Interviewer: The target is peptide methionine sulfoxide reductase MsrA: MNPSQSPSHTPDSRRREVATLGGGCFWCTEAVFNEICGVETVVSGYSGGELANPTYQQVSTGTTGHAEVVQITFNPDQISFRELLDVFFATHDPTTRNRQGADVGPQYRSIILYHTLDQKETAEAVITELNTANLWSAPIVTEVEPFQVFYPAEAYHHDYFKRNPRQPYCQLVIAPKIAKVRKKQGVKLKAV

The starting nanobody, numbered sequentially along its chain, is: DVQLVESGGGLVQAGGSLRLSCAASGFTIRDYIMYWGRQAPGKGREWVSGIVIKEDYTAYAKSVKGRFTISRDNAKNTLYLQMNNLKPEDTALYYCARIDAYDRLPHYWGQGTQVTVSS

The predicted pose of the binder on its target:
């Protein structure tokens, strides 16, 4: 321990916050948030539905109430929840109920599962601002709901884009989202 | 029943052009990611081009970029591949596919259309 720094120095002083966001295929959302400085981990999974311990196959039926989500652990002193939402809304279409582009089903819905009242209030404020700015041809339909439980996805799904960058879906859907986030101003990005 | 019928192939001299068609039935192409692949004799399938139709976003394999153009006519439920400046290495069986949301892989239903480029 450094005695000259005793009052301000602790072993676990780094702050962490958790966000749970669904913006379509979690391969896409995972790849996007893995580009962002201040994001420690991004874990793909299922949340927002009733079925406990679901499999990918079960969720893909569209009958479990679950969305494909990512759970993001981040340092709020490096990137705020509001900044994460700026990336989130810039990298998917939040105006389509129960779909994201060609991915049709309630598992692909736009959803924010808030962990705190501050997250809820921030999400509602961001949605109001974006609707006022008329950035899309339709109003935002993103659900803002309390977080209940997160089920991690199967290991096959983790880091899928990094492991399979030349797969056709990765080329047609994920790569353009990555390009968009890397052009975005006001957010620090991890080295290529 | 899902069906994809490829047509428009043939024999063409190097530097020539062909336009391939893929007529779809049993689903509406507008709602999907559509894809052209090809297979030369004794080789595996390789990706050529794809389109996210609802977003009008296209991408191409390096070997064909600038020479091939993917397009569609939603009213005819038909996908196209305009192939210009054809080379002998473009000789292959060409087929279209739909990328399904479940496994995010191209799925093929047709027999393909043969393109042969002579030097």
């Amino acid at each position: 321990m450094n005695p000259s720094q005793s009052p301000s120095h602790t072993p676990d002083s780094r702050r962490r916050e958790v966000a749970t966001l669904g913006g379509g295929c979690f391969w896409c959302t995972e790849a996007v948030f893995n580009e962002i400085c201040g994001v420690e981990t991004v874990v793909s999974g299922y949340s927002g539905g009733e079925l406990a311990n679901p499999t990918y196959q079960q969720v893909s039926t569209g009958t479990t109430g679950h969305a494909e989500v990512v759970q993001i652990t981040f340092n709020p002193d490096q990137i705020s929840f509001r900044e994460l939402l700026d990336v989130f809304f810039a990298t998917h279409d939040p105006t389509t109920r129960n779909r994201q582009g060609a991915d049709v089903g309630p598992q692909y819905r736009s959803i924010i599962l808030y962990h705190t009242l501050d997250q809820k209030e921030t999400a509602e404020a961001v949605i109001t601002e974006l609707n006022t700015a008329n950035l899309w041809s339709a109003p935002i339909v993103t659900e803002v709901e309390p977080f209940q439980v997160f089920y991690p996805a199967e290991a096959y799904h983790h880091d899928y884009f990094k492991r399979n960058p030349r797969q056709p879906y990765c080329q047609l859907v994920i790569a353009p989202k990555i390009a968009k986030v890397r052009k975005k101003q006001g957010v620090k990005l991890k080295a290529v | 029943d899902v069906q994809l019928v490829e047509s428009g192939g043939g024999l063409v001299q190097a530097g020539g052009s062909l336009r391939l068609s893929c007529a779809a039935s049993g689903f509406t192409i507008r709602d999907y990611i559509m894809y052209w692949g090809r297979q030369a004799p004794g080789k595996g399938r390789e990706w050529v081009s794809g389109i996210v139709i609802k977003e009008d976003y296209t991408a191409y394999a390096k070997s064909v970029k600038g020479r091939f153009t993917i397009s569609r006519d939603n009213a005819k439920n038909t996908l196209y591949l305009q192939m210009n400046n054809l080379k002998p290495e473009d000789t292959a069986l060409y087929y279209c596919a739909r990328i399904d949301a479940y496994d995010r892989l191209p799925h093929y239903w047709g027999q393909g259309t043969q393109v042969t480029v002579s030097s």

All structures and outcomes here are computed predictions, not measurements.

The first trial is R104D. Binder R104 rests against target C25, W27 and Y169, hydrogen-bonds to Y56, Y108 and Q167, and forms a salt bridge with E68. What happens?

Designer: The mutation is predicted to destabilize the complex greatly, and no reliable pose emerges. Aspartate is probably too short for this pocket and repelled by target E68.

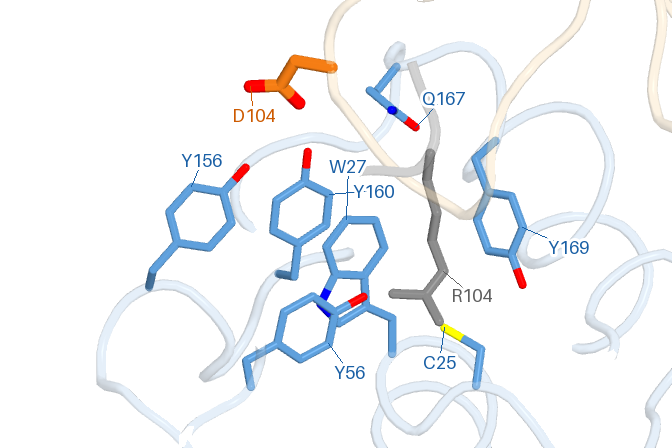
R104D is overlaid on the earlier pose near target C25, W27 and Y169, with the old side chain gray, the new one orange and target residues blue. These views use one predicted model apiece and draw its polar contacts as dashes; the text goes by what most predictions agree on, which may be fewer bonds.

Interviewer: What about Y32F, where the CDR1 tyrosine only grazes target A102?

Designer: Predicted stability is essentially unchanged, so the starting design remains the current lead. Phenylalanine grazes the same residue, suggesting that the hydroxyl contributes little.

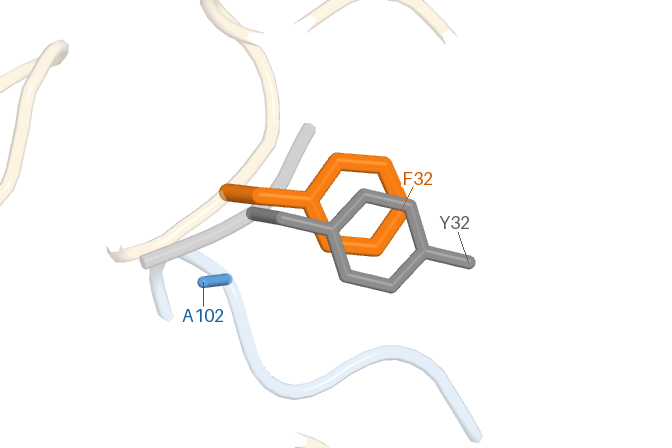
Y32F is shown beside target A102.

Interviewer: And A101V+L105F in CDR3? The alanine sits against target D103 and Y108, while the leucine brushes Q167.

Designer: The pair is predicted to destabilize the complex. The V101 backbone hydrogen-bonds to target Y108, F105 meets target Y160 and Q167, and binder R104 adds packing against target Y56. These contacts don't explain the setback.

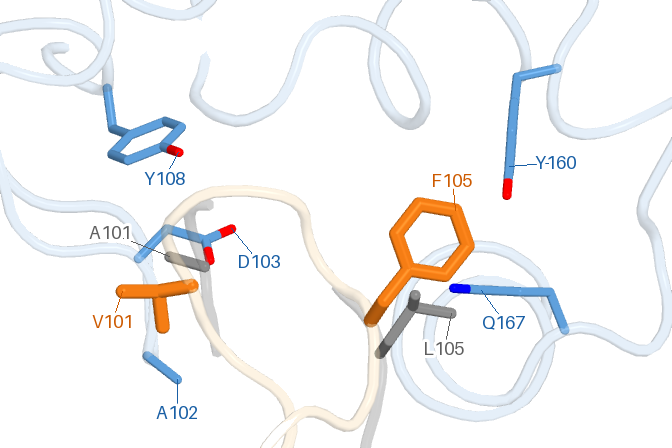
A101V+L105F is shown with target D103, Y108, Y160 and Q167.

Interviewer: I33V+L105F repeats that leucine mutation and shortens an isoleucine touching target A102, Y169 and L172. How does it fare?

Designer: A large destabilization is predicted. V33 keeps only target L172, and F105 just skims target Y160 and Q167. Lost hydrophobic packing at position 33 is a plausible cause, though neither mutation is tested alone.

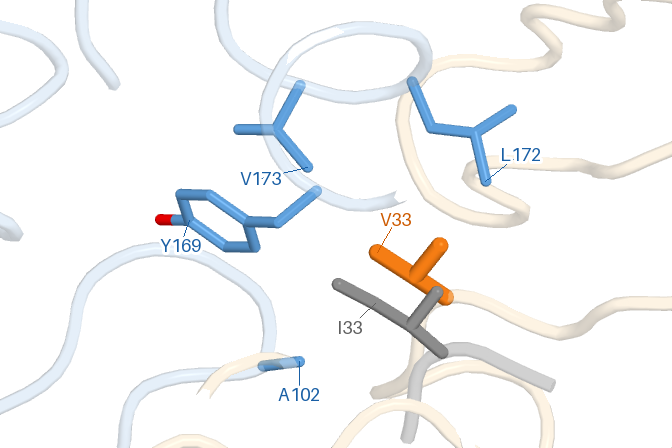
I33V is shown among target A102, Y169, L172 and V173.

Interviewer: In Y57L+L105I, the CDR2 tyrosine starts against target L172 and P176, with the leucine again brushing Q167. What follows?

Designer: This is predicted to destabilize the complex severely. L57 retains only target P176, and I105 has no lasting contact. Binder A59 picks up target L172, but binder R104 loses its salt bridge to target E68. Either that loss or thinner coverage of the helix could be responsible.

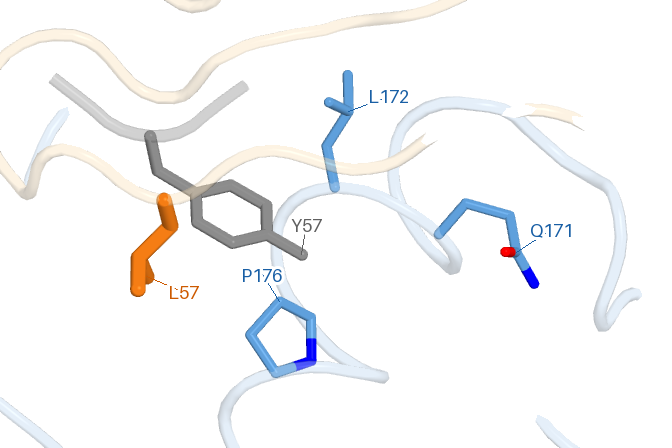
Y57L is shown with target Q171, L172 and P176.

Interviewer: What does I99L+L105G do? The isoleucine touches target P168, and glycine removes the side chain near Q167.

Designer: Predicted stability stays about level, and neither mutation is kept. L99 shifts to target Y169, while G105 makes no consistent contact. Binder I33 loses target A102 and Y169, but binder K54 no longer sits near the like-charged target R99. Reduced repulsion may offset reduced packing.

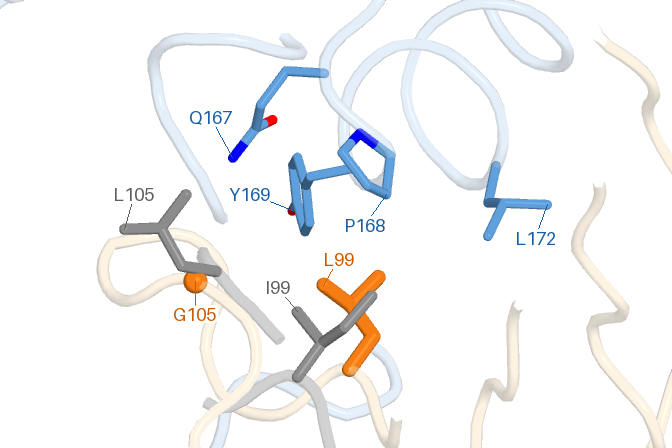
I99L+L105G is shown near target Q167, P168 and Y169.

Interviewer: Y32I+A101K replaces the tyrosine grazing target A102 and the alanine against D103 and Y108. What is the result?

Designer: It is predicted to destabilize the complex. I32 still grazes target A102, K101 hydrogen-bonds to the backbone of target V104, and binder L105 settles against target Q167. Confining a long, charged lysine may cost more than those contacts return, but position 32 could also matter.

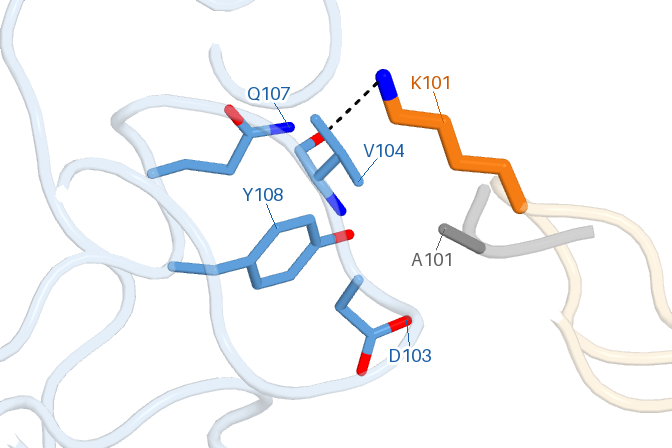
A101K is shown with target D103, V104, Q107 and Y108.

Interviewer: How about V52R+A101P, changing that same alanine and a CDR2 valine resting on target L172?

Designer: The pair is predicted to stabilize the complex and becomes the current lead. R52 keeps the packing against target L172 and adds a hydrogen bond to its backbone. P101 only skims target A102, D103 and Y108, while binder I53 and I99 gain target A102 and Y169, respectively. Arginine's reach and proline's stiffening of CDR3 may both help, but their effects can't be separated.

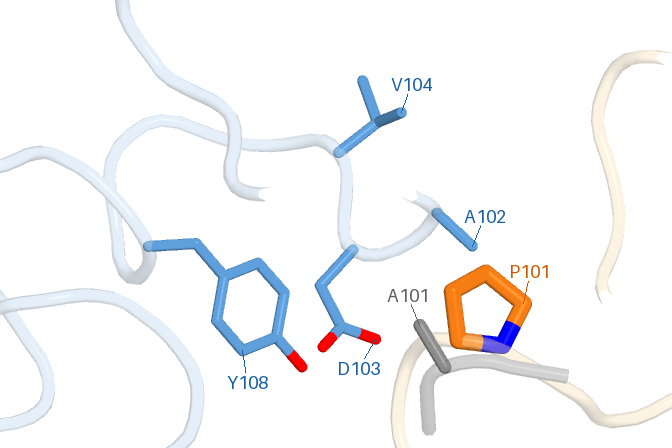
A101P is shown beside target A102, D103, V104 and Y108.

Interviewer: Next is R30N+M34L in CDR1. The arginine has no persistent target contact, and the methionine hardly reaches target L172.

Designer: Stabilization is predicted, so both mutations join the current lead. N30 stays clear of the target, and L34 remains marginal to target L172. Their contacts offer no explanation, although an effect on loop shape is possible.

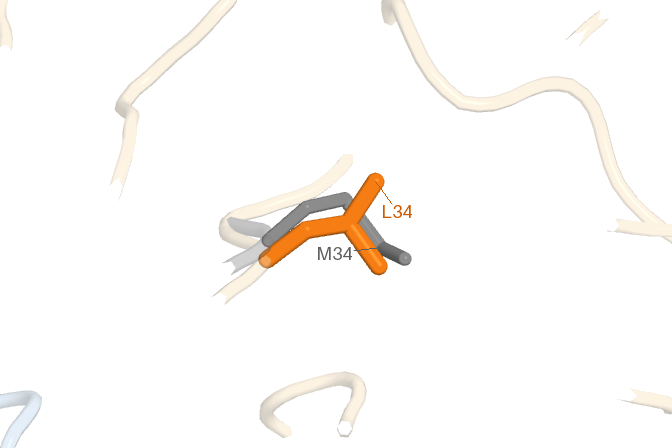
M34L is shown with no target residue close enough to draw.

Interviewer: And P101A+D103N? In the current lead, binder P101 lies against target V104 with a hydrogen bond between their backbones. Binder D103 touches target Y56 and makes a backbone hydrogen bond to it.

Designer: These mutations are predicted to destabilize the complex sharply. A101 merely brushes target A102, D103 and Y108, and N103 grazes target W27. Binder Y102 gains target S60 but loses its backbone bond to target Y108. Proline, aspartate or both probably hold the loop in register.

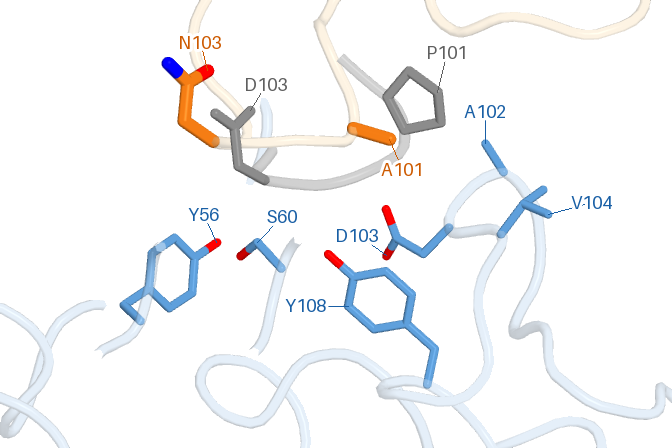
P101A+D103N is shown with target Y56, S60, V104 and Y108.

Interviewer: What of I33W+R52L? The isoleucine contacts target A102 and L172, and the arginine both touches and hydrogen-bonds to L172.

Designer: The prediction is strong destabilization, with no dependable pose from which to read contacts. Tryptophan may be too bulky here, and a leucine side chain cannot supply arginine's hydrogen bond.

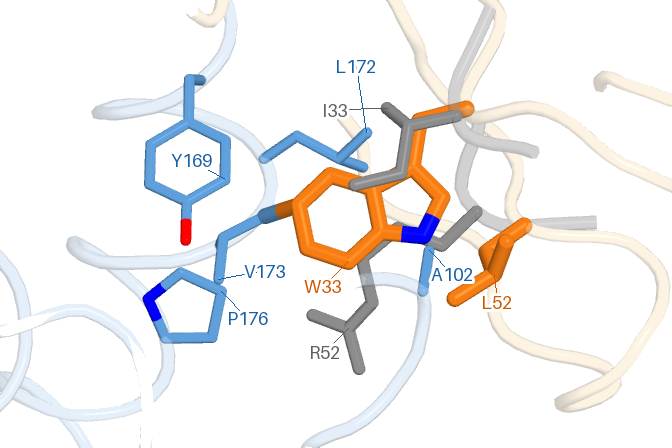
I33W+R52L is shown near target A102, Y169 and L172.

Interviewer: P101H+R104F changes the proline on target V104 and the arginine lying among C25, W27, Y56, E68, Y108 and Y169. How does that compare?

Designer: It is predicted to destabilize the complex greatly. H101 makes a backbone hydrogen bond to target Y108. F104 lies against target C25, W27 and Y108, but without arginine's salt bridge or hydrogen bonds. Filling the pocket seems insufficient, though losing proline may contribute.

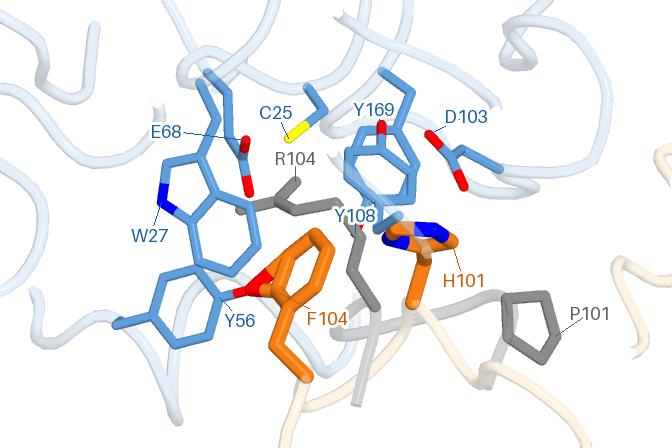
P101H+R104F is shown with target C25, W27, E68 and Y108.

Interviewer: Y102W+R104M replaces the same arginine, plus a tyrosine that touches target V104 and makes backbone hydrogen bonds to Q107 and Y108. What happens?

Designer: Severe destabilization is predicted, and the binder cannot be placed with confidence. Methionine is long but cannot pair with the charge on target E68, which may be the problem. The larger tryptophan could also crowd the loop.

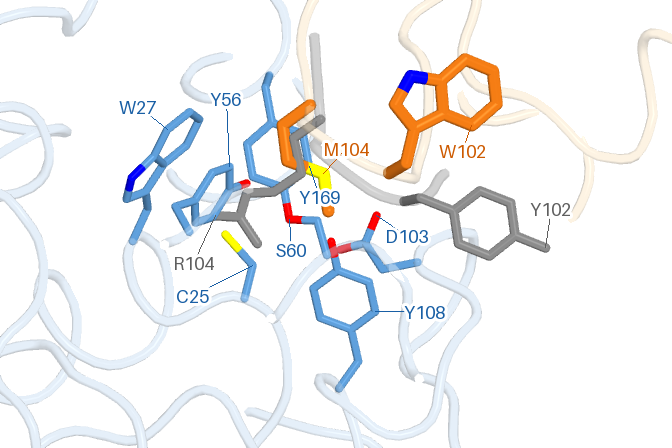
Y102W+R104M is shown near target W27, Y56, S60 and Y108.

Interviewer: What about P106Y, at a CDR3 proline that makes no sustained contact with the target?

Designer: It is predicted to stabilize the complex greatly and enters the current lead. Y106 has no lasting target contact either, but its neighbors adjust. Binder D103 gains a hydrogen bond to target Y56 and packing against S60. Binder R104 now bonds to target Y56 through its backbone instead of its side chain, and binder I99 loses target P168. Replacing this proline may let the loop seat better.

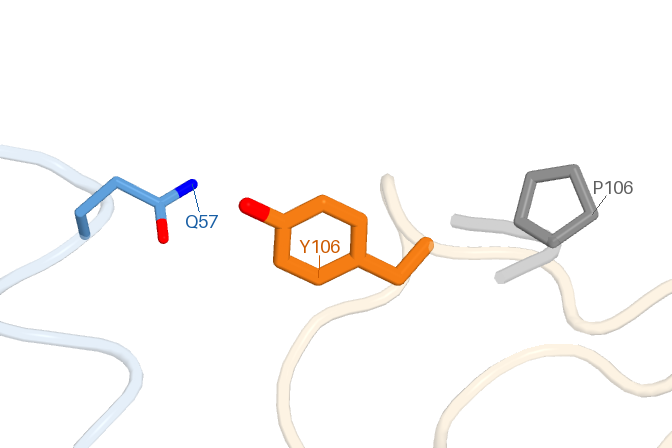
P106Y is shown with target Q57.

Interviewer: And Y102A+R104G? The tyrosine still engages target V104, Q107 and Y108, and the arginine still occupies its pocket beside W27 and E68.

Designer: The pair is predicted to destabilize the complex heavily and is dropped. A102 keeps the backbone bonds to target Q107 and Y108 but loses V104. G104 retains only its backbone bond to target Y56. Backbone bonds apparently cannot make up for the missing side chains.

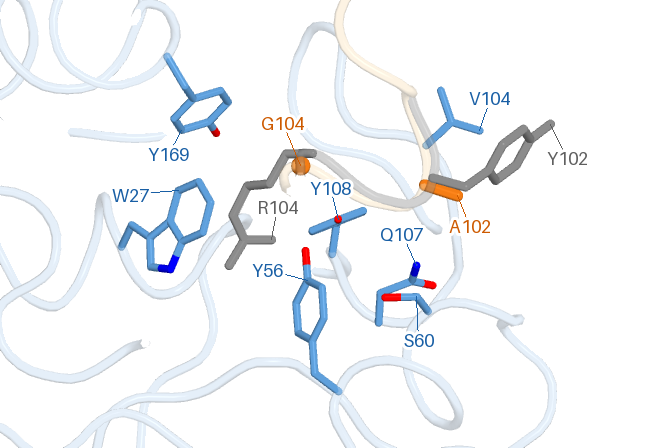
Y102A+R104G is shown with target W27, Y56, V104, Q107 and Y108.

Interviewer: Which design comes out best overall?

Designer: The one carrying R30N+M34L+V52R+A101P+P106Y. Its interface is modeled with confidence, and its complex is predicted to be far more stable than the starting one: DVQLVESGGGLVQAGGSLRLSCAASGFTINDYILYWGRQAPGKGREWVSGIRIKEDYTAYAKSVKGRFTISRDNAKNTLYLQMNNLKPEDTALYYCARIDPYDRLYHYWGQGTQVTVSS

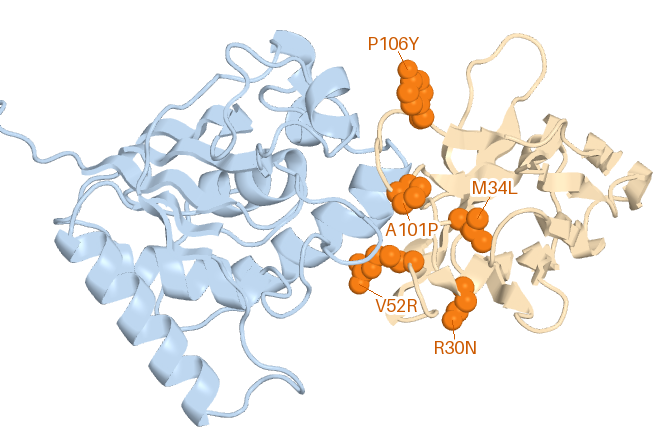
The whole final complex is shown with the target pale blue, the binder pale orange and the mutated side chains as orange spheres.

Interviewer: What does this target want from a binder?

Designer: The predictions favor arginine at binder position 104, long enough to lie against target C25, W27 and Y169 and charged to pair with E68. Every variant replacing it fares far worse, though only aspartate is tested alone.

Around it, they favor a well-shaped CDR3, with binder P101 and Y102 against target V104, binder D103 bonding to target Y56, and binder L105 against target W27, Y56 and Y156. Tyrosine is preferred to proline at binder position 106, even without direct contact.

Along the target's helical stretch from P168 to P176, they favor hydrophobic cover from binder I33, Y35, W47, Y57 and I99, with R52 reaching the backbone of target L172. Resizing binder I33, shrinking Y57 or neutralizing D103 looks best avoided, although each of those warnings comes from paired mutations. Extra contacts alone do not guarantee better predicted binding.